# Mutating a nanobody against the chaperone TorD

The nanobody covered a largely helical surface of the chaperone TorD from Aeromonas salmonicida, where several glutamates lay alongside two tryptophans and some smaller hydrophobic side chains. All structures and binding effects described here were computed rather than measured.

Target sequence: MQEFLATSERRAELYWWFATLFSAELSDKQIAEYDSYDVRSFLKSLSTLDPMRPAVTELNEAIARLLVRDERATALAADFKGLFLADTAVQPYESAHLDASSLGRMQQRLVRLAIDVSAKYPQPVDHLGVELDLMGNLIIRAAEAPSADQREQWLGEQEAVLHGHLLAWFPHFEVACRAADPFGFYGASARLLGVFLTMDANYLSLVKPASSAD

Starting nanobody: QVQLVESGGGLVQAGGSLRLSCAASGLTDSMYPIAWFRRAPGKEREFVAAISILGGRTYYADSVKGRFTISRDHAKNTVSLQMNSLRPEDTAVYYCAAMENGFFRGAGSEDAYDYWGQGTRVTVSA

Predicted complex (target, then binder):
Amino acid sequence: MQEFLATSERRAELYWWFATLFSAELSDKQIAEYDSYDVRSFLKSLSTLDPMRPAVTELNEAIARLLVRDERATALAADFKGLFLADTAVQPYESAHLDASSLGRMQQRLVRLAIDVSAKYPQPVDHLGVELDLMGNLIIRAAEAPSADQREQWLGEQEAVLHGHLLAWFPHFEVACRAADPFGFYGASARLLGVFLTMDANYLSLVKPASSAD
Amino acid sequence: QVQLVESGGGLVQAGGSLRLSCAASGLTDSMYPIAWFRRAPGKEREFVAAISILGGRTYYADSVKGRFTISRDHAKNTVSLQMNSLRPEDTAVYYCAAMENGFFRGAGSEDAYDYWGQGTRVTVSA
Repeated sequence: MQEFLATSERRAELYWWFATLFSAELSDKQIAEYDSYDVRSFLKSLSTLDPMRPAVTELNEAIARLLVRDERATALAADFKGLFLADTAVQPYESAHLDASSLGRMQQRLVRLAIDVSAKYPQPVDHLGVELDLMGNLIIRAAEAPSADQREQWLGEQEAVLHGHLLAWFPHFEVACRAADPFGFYGASARLLGVFLTMDANYLSLVKPASSAD
Repeated sequence: QVQLVESGGGLVQAGGSLRLSCAASGLTDSMYPIAWFRRAPGKEREFVAAISILGGRTYYADSVKGRFTISRDHAKNTVSLQMNSLRPEDTAVYYCAAMENGFFRGAGSEDAYDYWGQGTRVTVSA
């Protein structure tokens, strides 16, 4: 149980970190925090996982360039706008990469789960940031579940969102983002997120209720 | 909107103990990392302690390690700070703060916290 709680905290933090990166521009203060001991230690801990190491290396190189970039907050905000907000941008929405029913499926899921994201996210509910934040919410619900049956329900909801939404379209978004990002911070972030989603899918396949073993 | 309300402050003799509590309202299903900061007269606010969203990780300023314990009640979405072996230099207004989930930020950085309580006064007499 202690290992499950610690893993759940780390998973939720990663999902929320990526949700923040793709939902809004970073302030100068937020950029500066990448030079802090805590964030550097966090990224170093990710690099101890073999599949993540190359993507963390790329991201660290982009962070190093970002920290010394002239007018870094304004310049990074321009990258964000060009990549994600312009009409010709990489569209960070599931429906832009799959089909129009994607938005409806996310809306129905949020209604069924009694989750209202409108106070936090002005974007449509199939936005990358919303889908990532939802994973964090479901992870916490599983970690706090009072019974094994409820925990299994919330783990099942995580599998449904990860496979039925995020992984269904994120690989296409990742390729487009990496091709379009001239500076490389958001491209490196997208690469790392792609590795994380794959590793998390494997983790979920291994985290089974006690009764699911033959 | 998120509101944080501290309680449990008061006057205590050196060597004594107090327990502060932070209650959150306006939080629905979201859990937030919570910290305590304090401001002594004439000084800037400084970090005291923080606790992660599930309570699996805790952080303490060096000056309070071993004397203060931060804990979380999951059922009530409240956070407590047990302060033992109090000293006159612990005299301050104590603030509860919450960090919006998202970008990983240093637990001790005042600027990482998005919501703040009004504070509760702790006075430790010599």

In the starting design, the first reference, CDR2 hydrogen-bonded to target E9 through S52 and the backbone of L54, G55 and G56. CDR1 rested M31 against target E144, while CDR3 reached target W17 and K29. All mutations were in the nanobody.

## 1. D29F+R57S

D29 in CDR1 grazed target N137, while R57 in CDR2 formed a salt bridge with target E13 near the like-charged R10. With both mutations made, predicted affinity was about the same, and the reference stayed. Neither new residue held a steady contact. Relief of repulsion may have offset the lost bridge, though the two mutations were not separated.

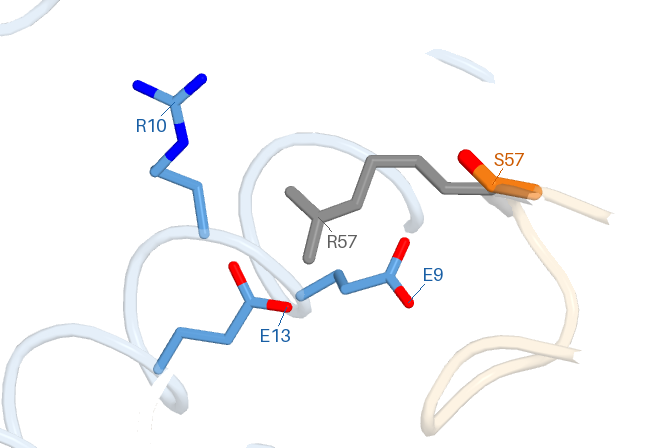
R57S, with the old side chain in gray, the new one in orange, and target E9, R10 and E13 in blue. Throughout, dashed lines are the polar contacts of just the one model drawn; the text follows the consensus of the predictions, so the two can differ.

## 2. L54F

L54 in CDR2 packed against target E9, I140, A143 and E144, besides its backbone bond to E9. In silico, this mutant's affinity fell far below that of the reference. No reliable pose emerged, so I could only infer that a rigid ring was too bulky for the space leucine filled.

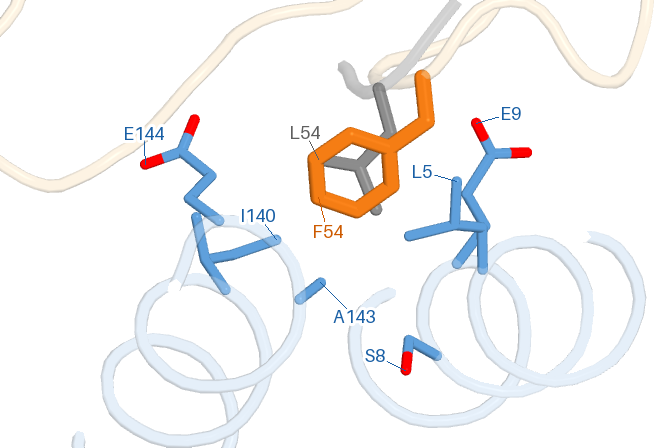
L54F among target E9, I140, A143 and E144.

## 3. I53M

Next came I53M, at a CDR2 residue that leaned on target W16. Relative to the reference, predicted affinity was lowered. The complex could not be modelled with confidence, but the longer, more flexible methionine may have suited this spot less than a compact, beta-branched residue.

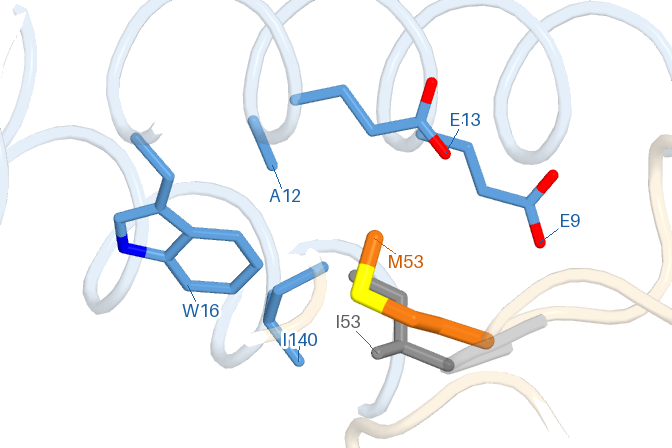
I53M with target E9, W16 and I140.

## 4. G102W

G102 in CDR3 only brushed target E13, W16, W17 and T20. Once tryptophan was in place, the modelled interaction was weakened. W102 packed against target E13 and hydrogen-bonded to it, and its loop neighbors gained contacts too. Those gains did not explain the loss; perhaps the loop needed glycine's small size or backbone freedom.

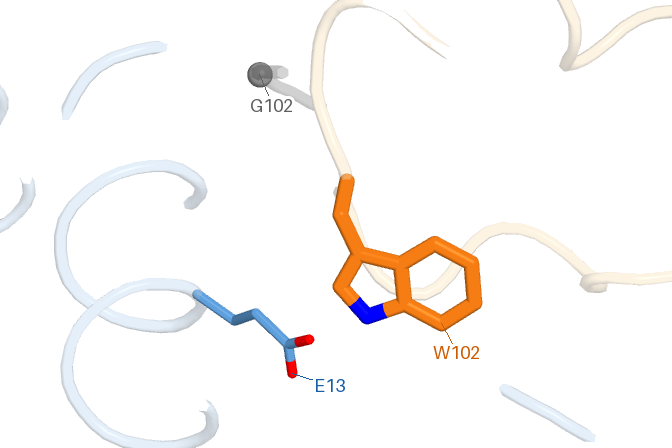
G102W beside target E13, with the old binder laid onto the new pose.

## 5. N101I+S109V

Within CDR3, N101 lightly touched target W16, T20 and K120, and S109 had no lasting contact. The prediction for the pair was essentially unaltered binding, and neither was kept. I101 packed against target E13 and W16, and V109 skimmed target D38, but nanobody F103 lost its packing on target W17. Gains and losses may have cancelled.

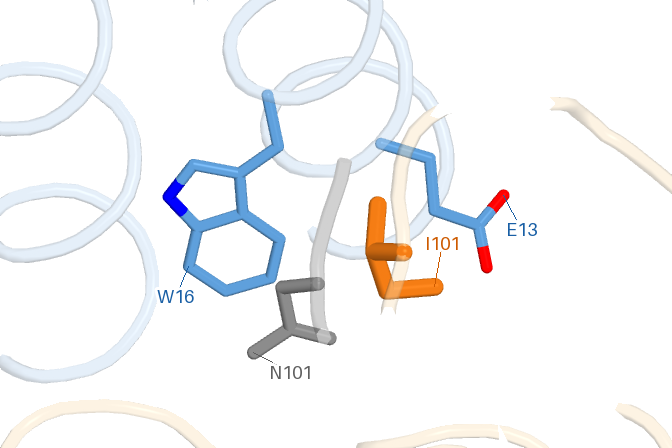
N101I with target E13 and W16.

## 6. F103R

F103 in CDR3 lay against target W17. With arginine there, predicted affinity climbed sharply, and this mutant became the reference. R103 packed against target Q30 and formed a salt bridge with target E33. The backbone of nanobody G102 gained a hydrogen bond to target T20, and CDR2 added packing on target S8 and E9. Arginine's reach and charge probably let it use a polar patch that phenylalanine could not satisfy.

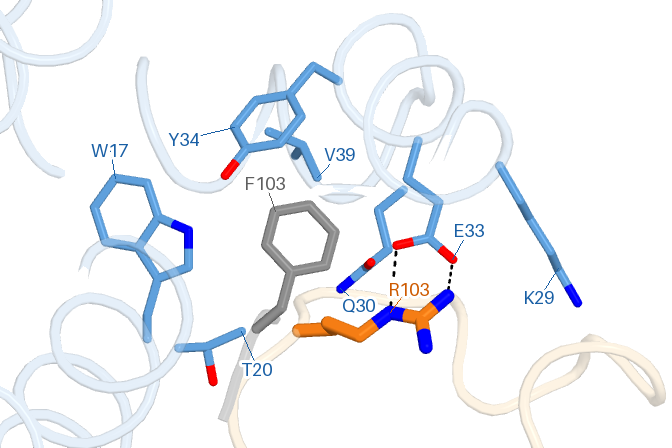
F103R with target W17, T20, Q30 and E33.

## 7. R105F

R105, further along CDR3, rested on target E33. The mutant's computed affinity declined relative to the reference. F105 lay against target W17, V39 and F42, but the pose shifted, removing the newly gained CDR2 packing and the contact of nanobody N101 with target W16. Reaching that hydrophobic patch seemed to cost more elsewhere than it returned.

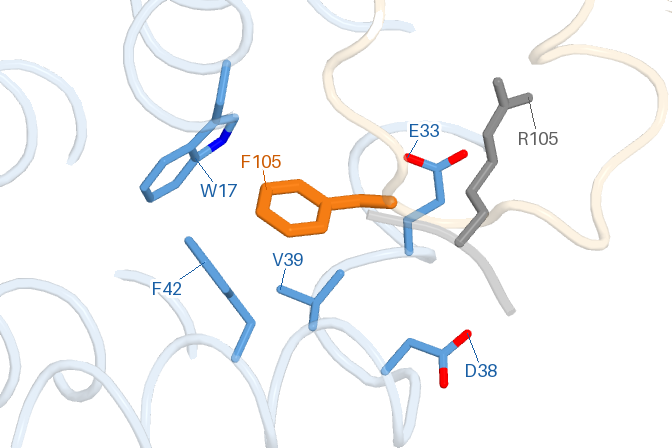
R105F with target W17, E33, V39 and F42.

## 8. I53V+G56T

In CDR2, I53 now touched target E9, W16 and I140, while G56 offered a backbone hydrogen bond to E9. Once both were replaced, the predicted interaction was strengthened, and the pair joined F103R in the reference. V53 kept the packing on target W16 and made a backbone bond to target E9. T56 packed against target L5, A6 and E9 and hydrogen-bonded to E9. Threonine's methyl and hydroxyl plausibly suited this mixed surface, although neither mutation was tested alone.

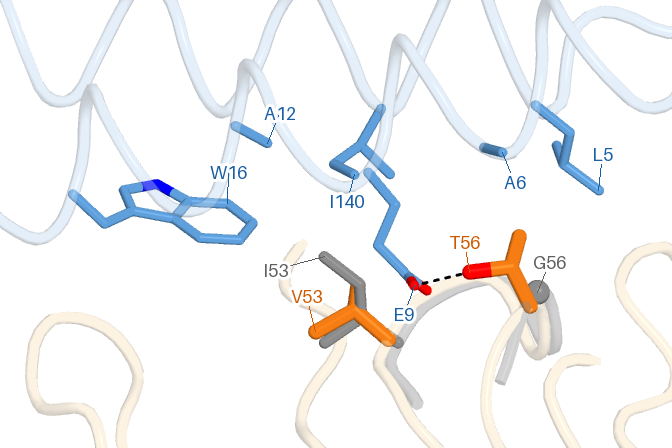
I53V+G56T with target L5, A6, E9 and W16.

## 9. R103Y+R105Y

Both CDR3 arginines engaged target E33, R103 by a salt bridge and R105 by packing, and R103 also touched target Q30. The calculation returned impaired binding for the double mutant. In a shifted pose, Y103 lay against target E13, W16, W17 and T20, and Y105 against target E33 and V39. Aromatic packing apparently did not make up for removing positive charge beside an acidic surface.

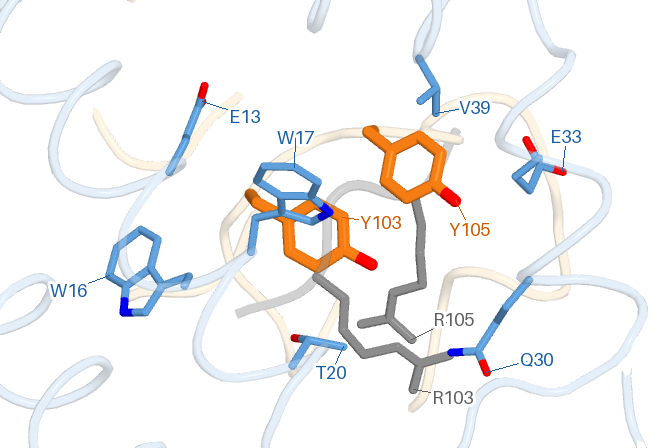
R103Y+R105Y with target W16, W17, E33 and V39, the old binder superposed on the new pose.

## 10. G102P

G102 made glancing contact with target W16, W17 and T20. With proline there, the nanobody's predicted affinity dropped steeply. P102 packed on both target tryptophans, while nanobody N101 lost its packing on target W16 and T56 on target A6. Proline restricts the backbone and lacks an amide hydrogen, so, as with tryptophan, the loop may have lost a geometry that glycine allowed.

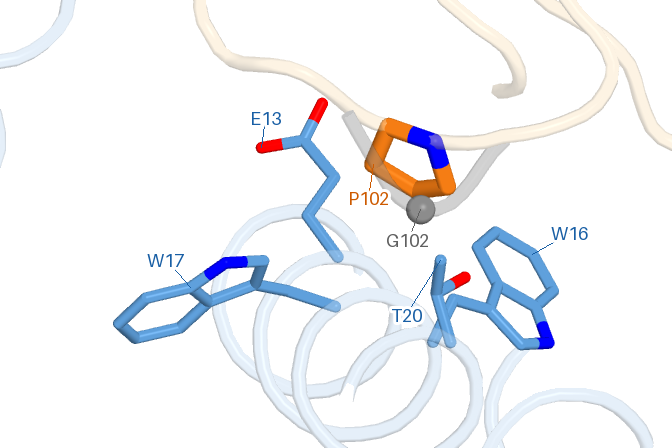
G102P with target W16, W17 and T20.

## 11. T56N

T56 in CDR2 sat against target L5, A6 and E9, hydrogen-bonding to the last. In silico, affinity probably declined, and the reference was retained. N56 touched the same residues, but its hydrogen bond went to the backbone of target L5. Trading away the bond to the glutamate may have been unfavorable.

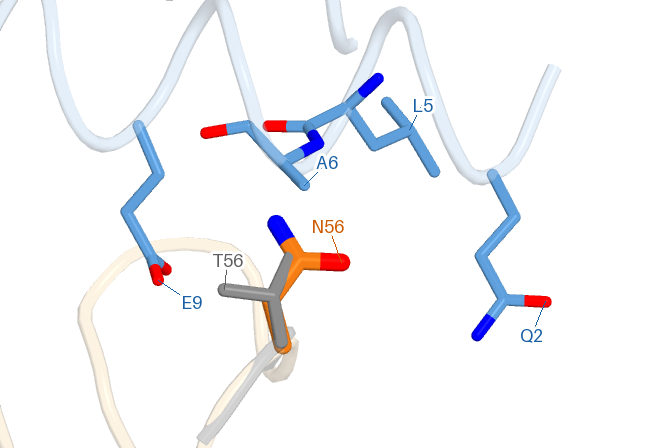
T56N with target L5, A6 and E9.

## 12. T56H+G106K

This mutant changed T56, with its contacts to target L5, A6 and E9, together with CDR3's G106, whose backbone bonded to target D38. Against the reference, predicted affinity was probably lowered. H56 packed only on target A6, with a backbone bond to E9, and K106 scarcely reached target D38. Nanobody R57 also lost its salt bridges to target E9 and E13. The thinner polar network may have mattered, but neither mutation could be singled out.

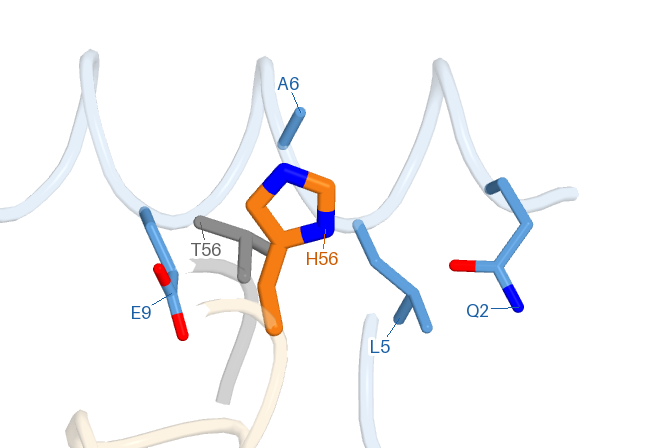
T56H with target L5, A6 and E9.

## 13. R103F

R103, which touched target Q30 and paired with target E33, was returned to the original phenylalanine. Once this was done, the modelled interaction was severely undermined. F103 settled against target W17, V39 and F42, while nanobody F104 lost its packing on target E13 and W17. The missing salt bridge was a likely cause, perhaps compounded by neighboring rings competing for one patch.

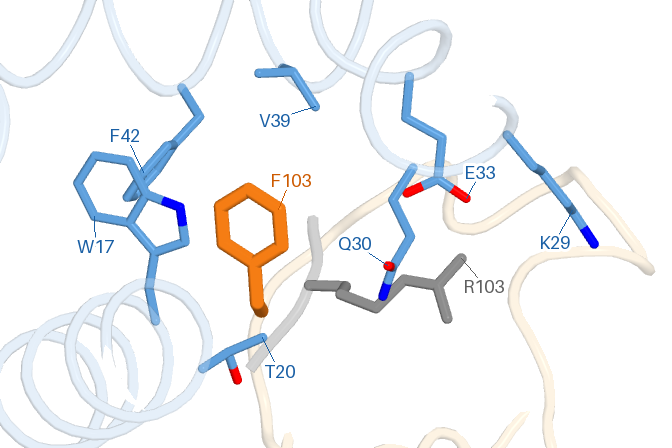
R103F with target W17, Q30, E33, V39 and F42.

## 14. F104N

F104 in CDR3 packed against target E13, W17 and F42. Computed binding came out about unchanged, so phenylalanine stayed. N104 kept only the contact with target F42, but salt bridges appeared from nanobody E100 to target K120 and from nanobody R105 to target D38, as R105 left target E33. Either these compensated, or the ring had contributed less than its contacts suggested.

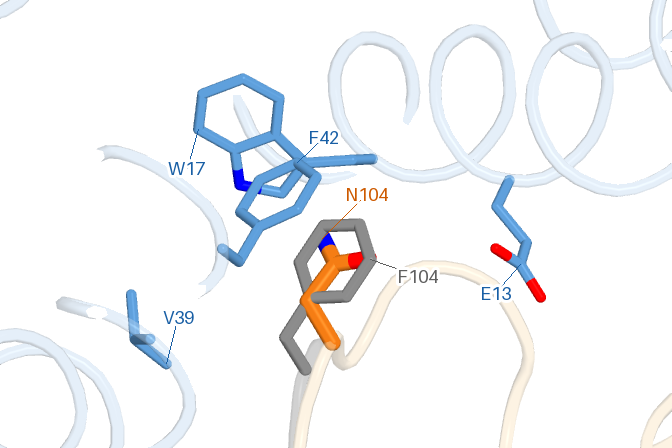
F104N with target E13, W17 and F42.

## 15. R103Y

Here tyrosine replaced R103, the partner of target Q30 and E33, with nanobody R105 left intact. With this single mutation, predicted affinity fell a long way. Y103 again covered target E13, W16, W17 and T20, while nanobody V53 and N101 both lost their packing on W16. Like phenylalanine, tyrosine seemed to forfeit the charge pair and disturb other residues' contacts with the tryptophans.

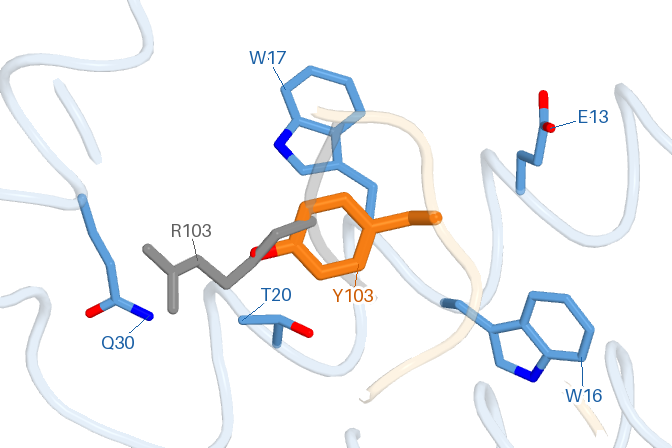
R103Y with target E13, W16, W17 and T20, the old binder overlaid on the new pose.

## 16. R57K

R57 in CDR2 formed salt bridges with target E9 and E13. In silico, the lysine mutant's affinity was on par with the reference, which kept arginine. K57 bridged only to target E13. Together with the earlier serine-containing mutant, this suggested a tolerant position whose salt bridges added little net benefit.

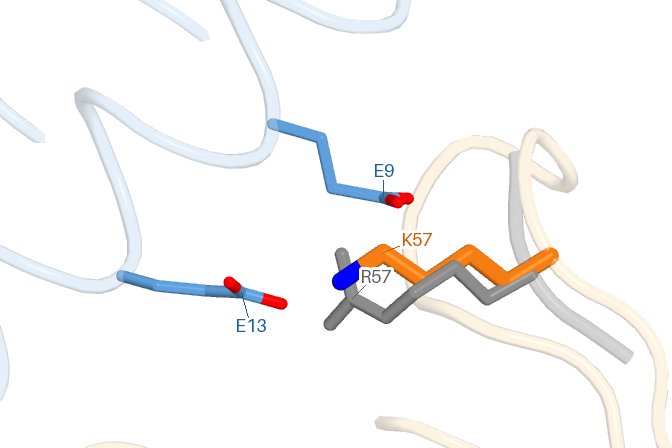
R57K with target E9 and E13.

## 17. N101L

N101L altered a CDR3 residue that by now packed against target W16. Relative to the reference, predicted affinity was slightly raised, and the mutation was kept. L101 touched the same tryptophan, so no new partner explained the gain. Leucine may simply be easier to bury against an indole than a polar amide is, a modest effect compatible with the neutral result for N101I+S109V.

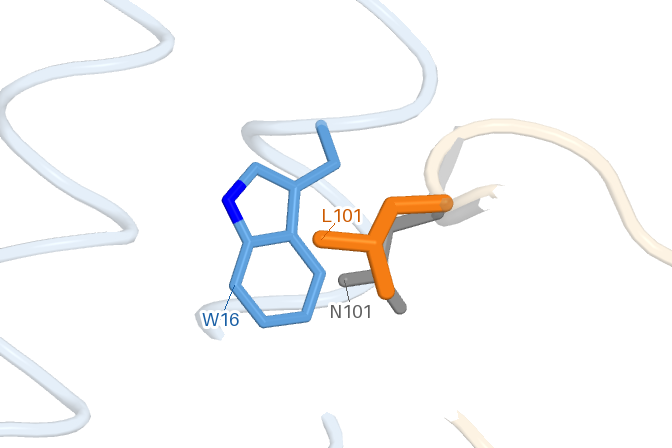
N101L beside target W16.

## What TorD wanted from a binder

The best design carried I53V+G56T+N101L+F103R. It was predicted to bind far better than the starting nanobody, with a confidently modelled interface.

Final nanobody: QVQLVESGGGLVQAGGSLRLSCAASGLTDSMYPIAWFRRAPGKEREFVAAISVLGTRTYYADSVKGRFTISRDHAKNTVSLQMNSLRPEDTAVYYCAAMELGRFRGAGSEDAYDYWGQGTRVTVSA

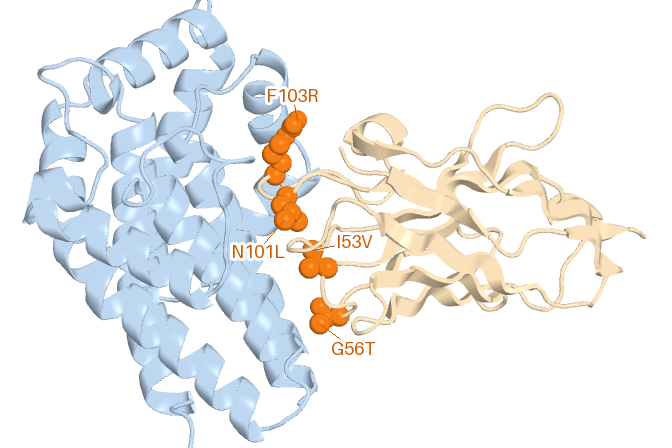
The whole final complex, with TorD in pale blue, the nanobody in pale orange, and the side chains that differ from the start as orange spheres.

The predictions most clearly favored arginine at nanobody position 103, within reach of target Q30 and E33. They also favored a CDR2 that surrounded target E9 with hydrogen bonds, with leucine at 54 against target I140 and A143. Valine at 53 and threonine at 56 were supported as a pair, the first on target W16 and the second along target L5, A6 and E9. In CDR3, glycine was preferred at 102, arginine over phenylalanine at 105 and, slightly, leucine at 101. Nanobody positions 57 and 104 tolerated the substitutions tried.

The changes to avoid were aromatic rings at nanobody positions 54, 102, 103 and 105, proline at 102, methionine at 53 and probably asparagine at 56. Several disfavored mutants made new contacts with the target's tryptophans, so extra packing there was a poor guide. The predictions favored modest aliphatic side chains against target W16, with the polar contacts to target E9 and E33 kept intact.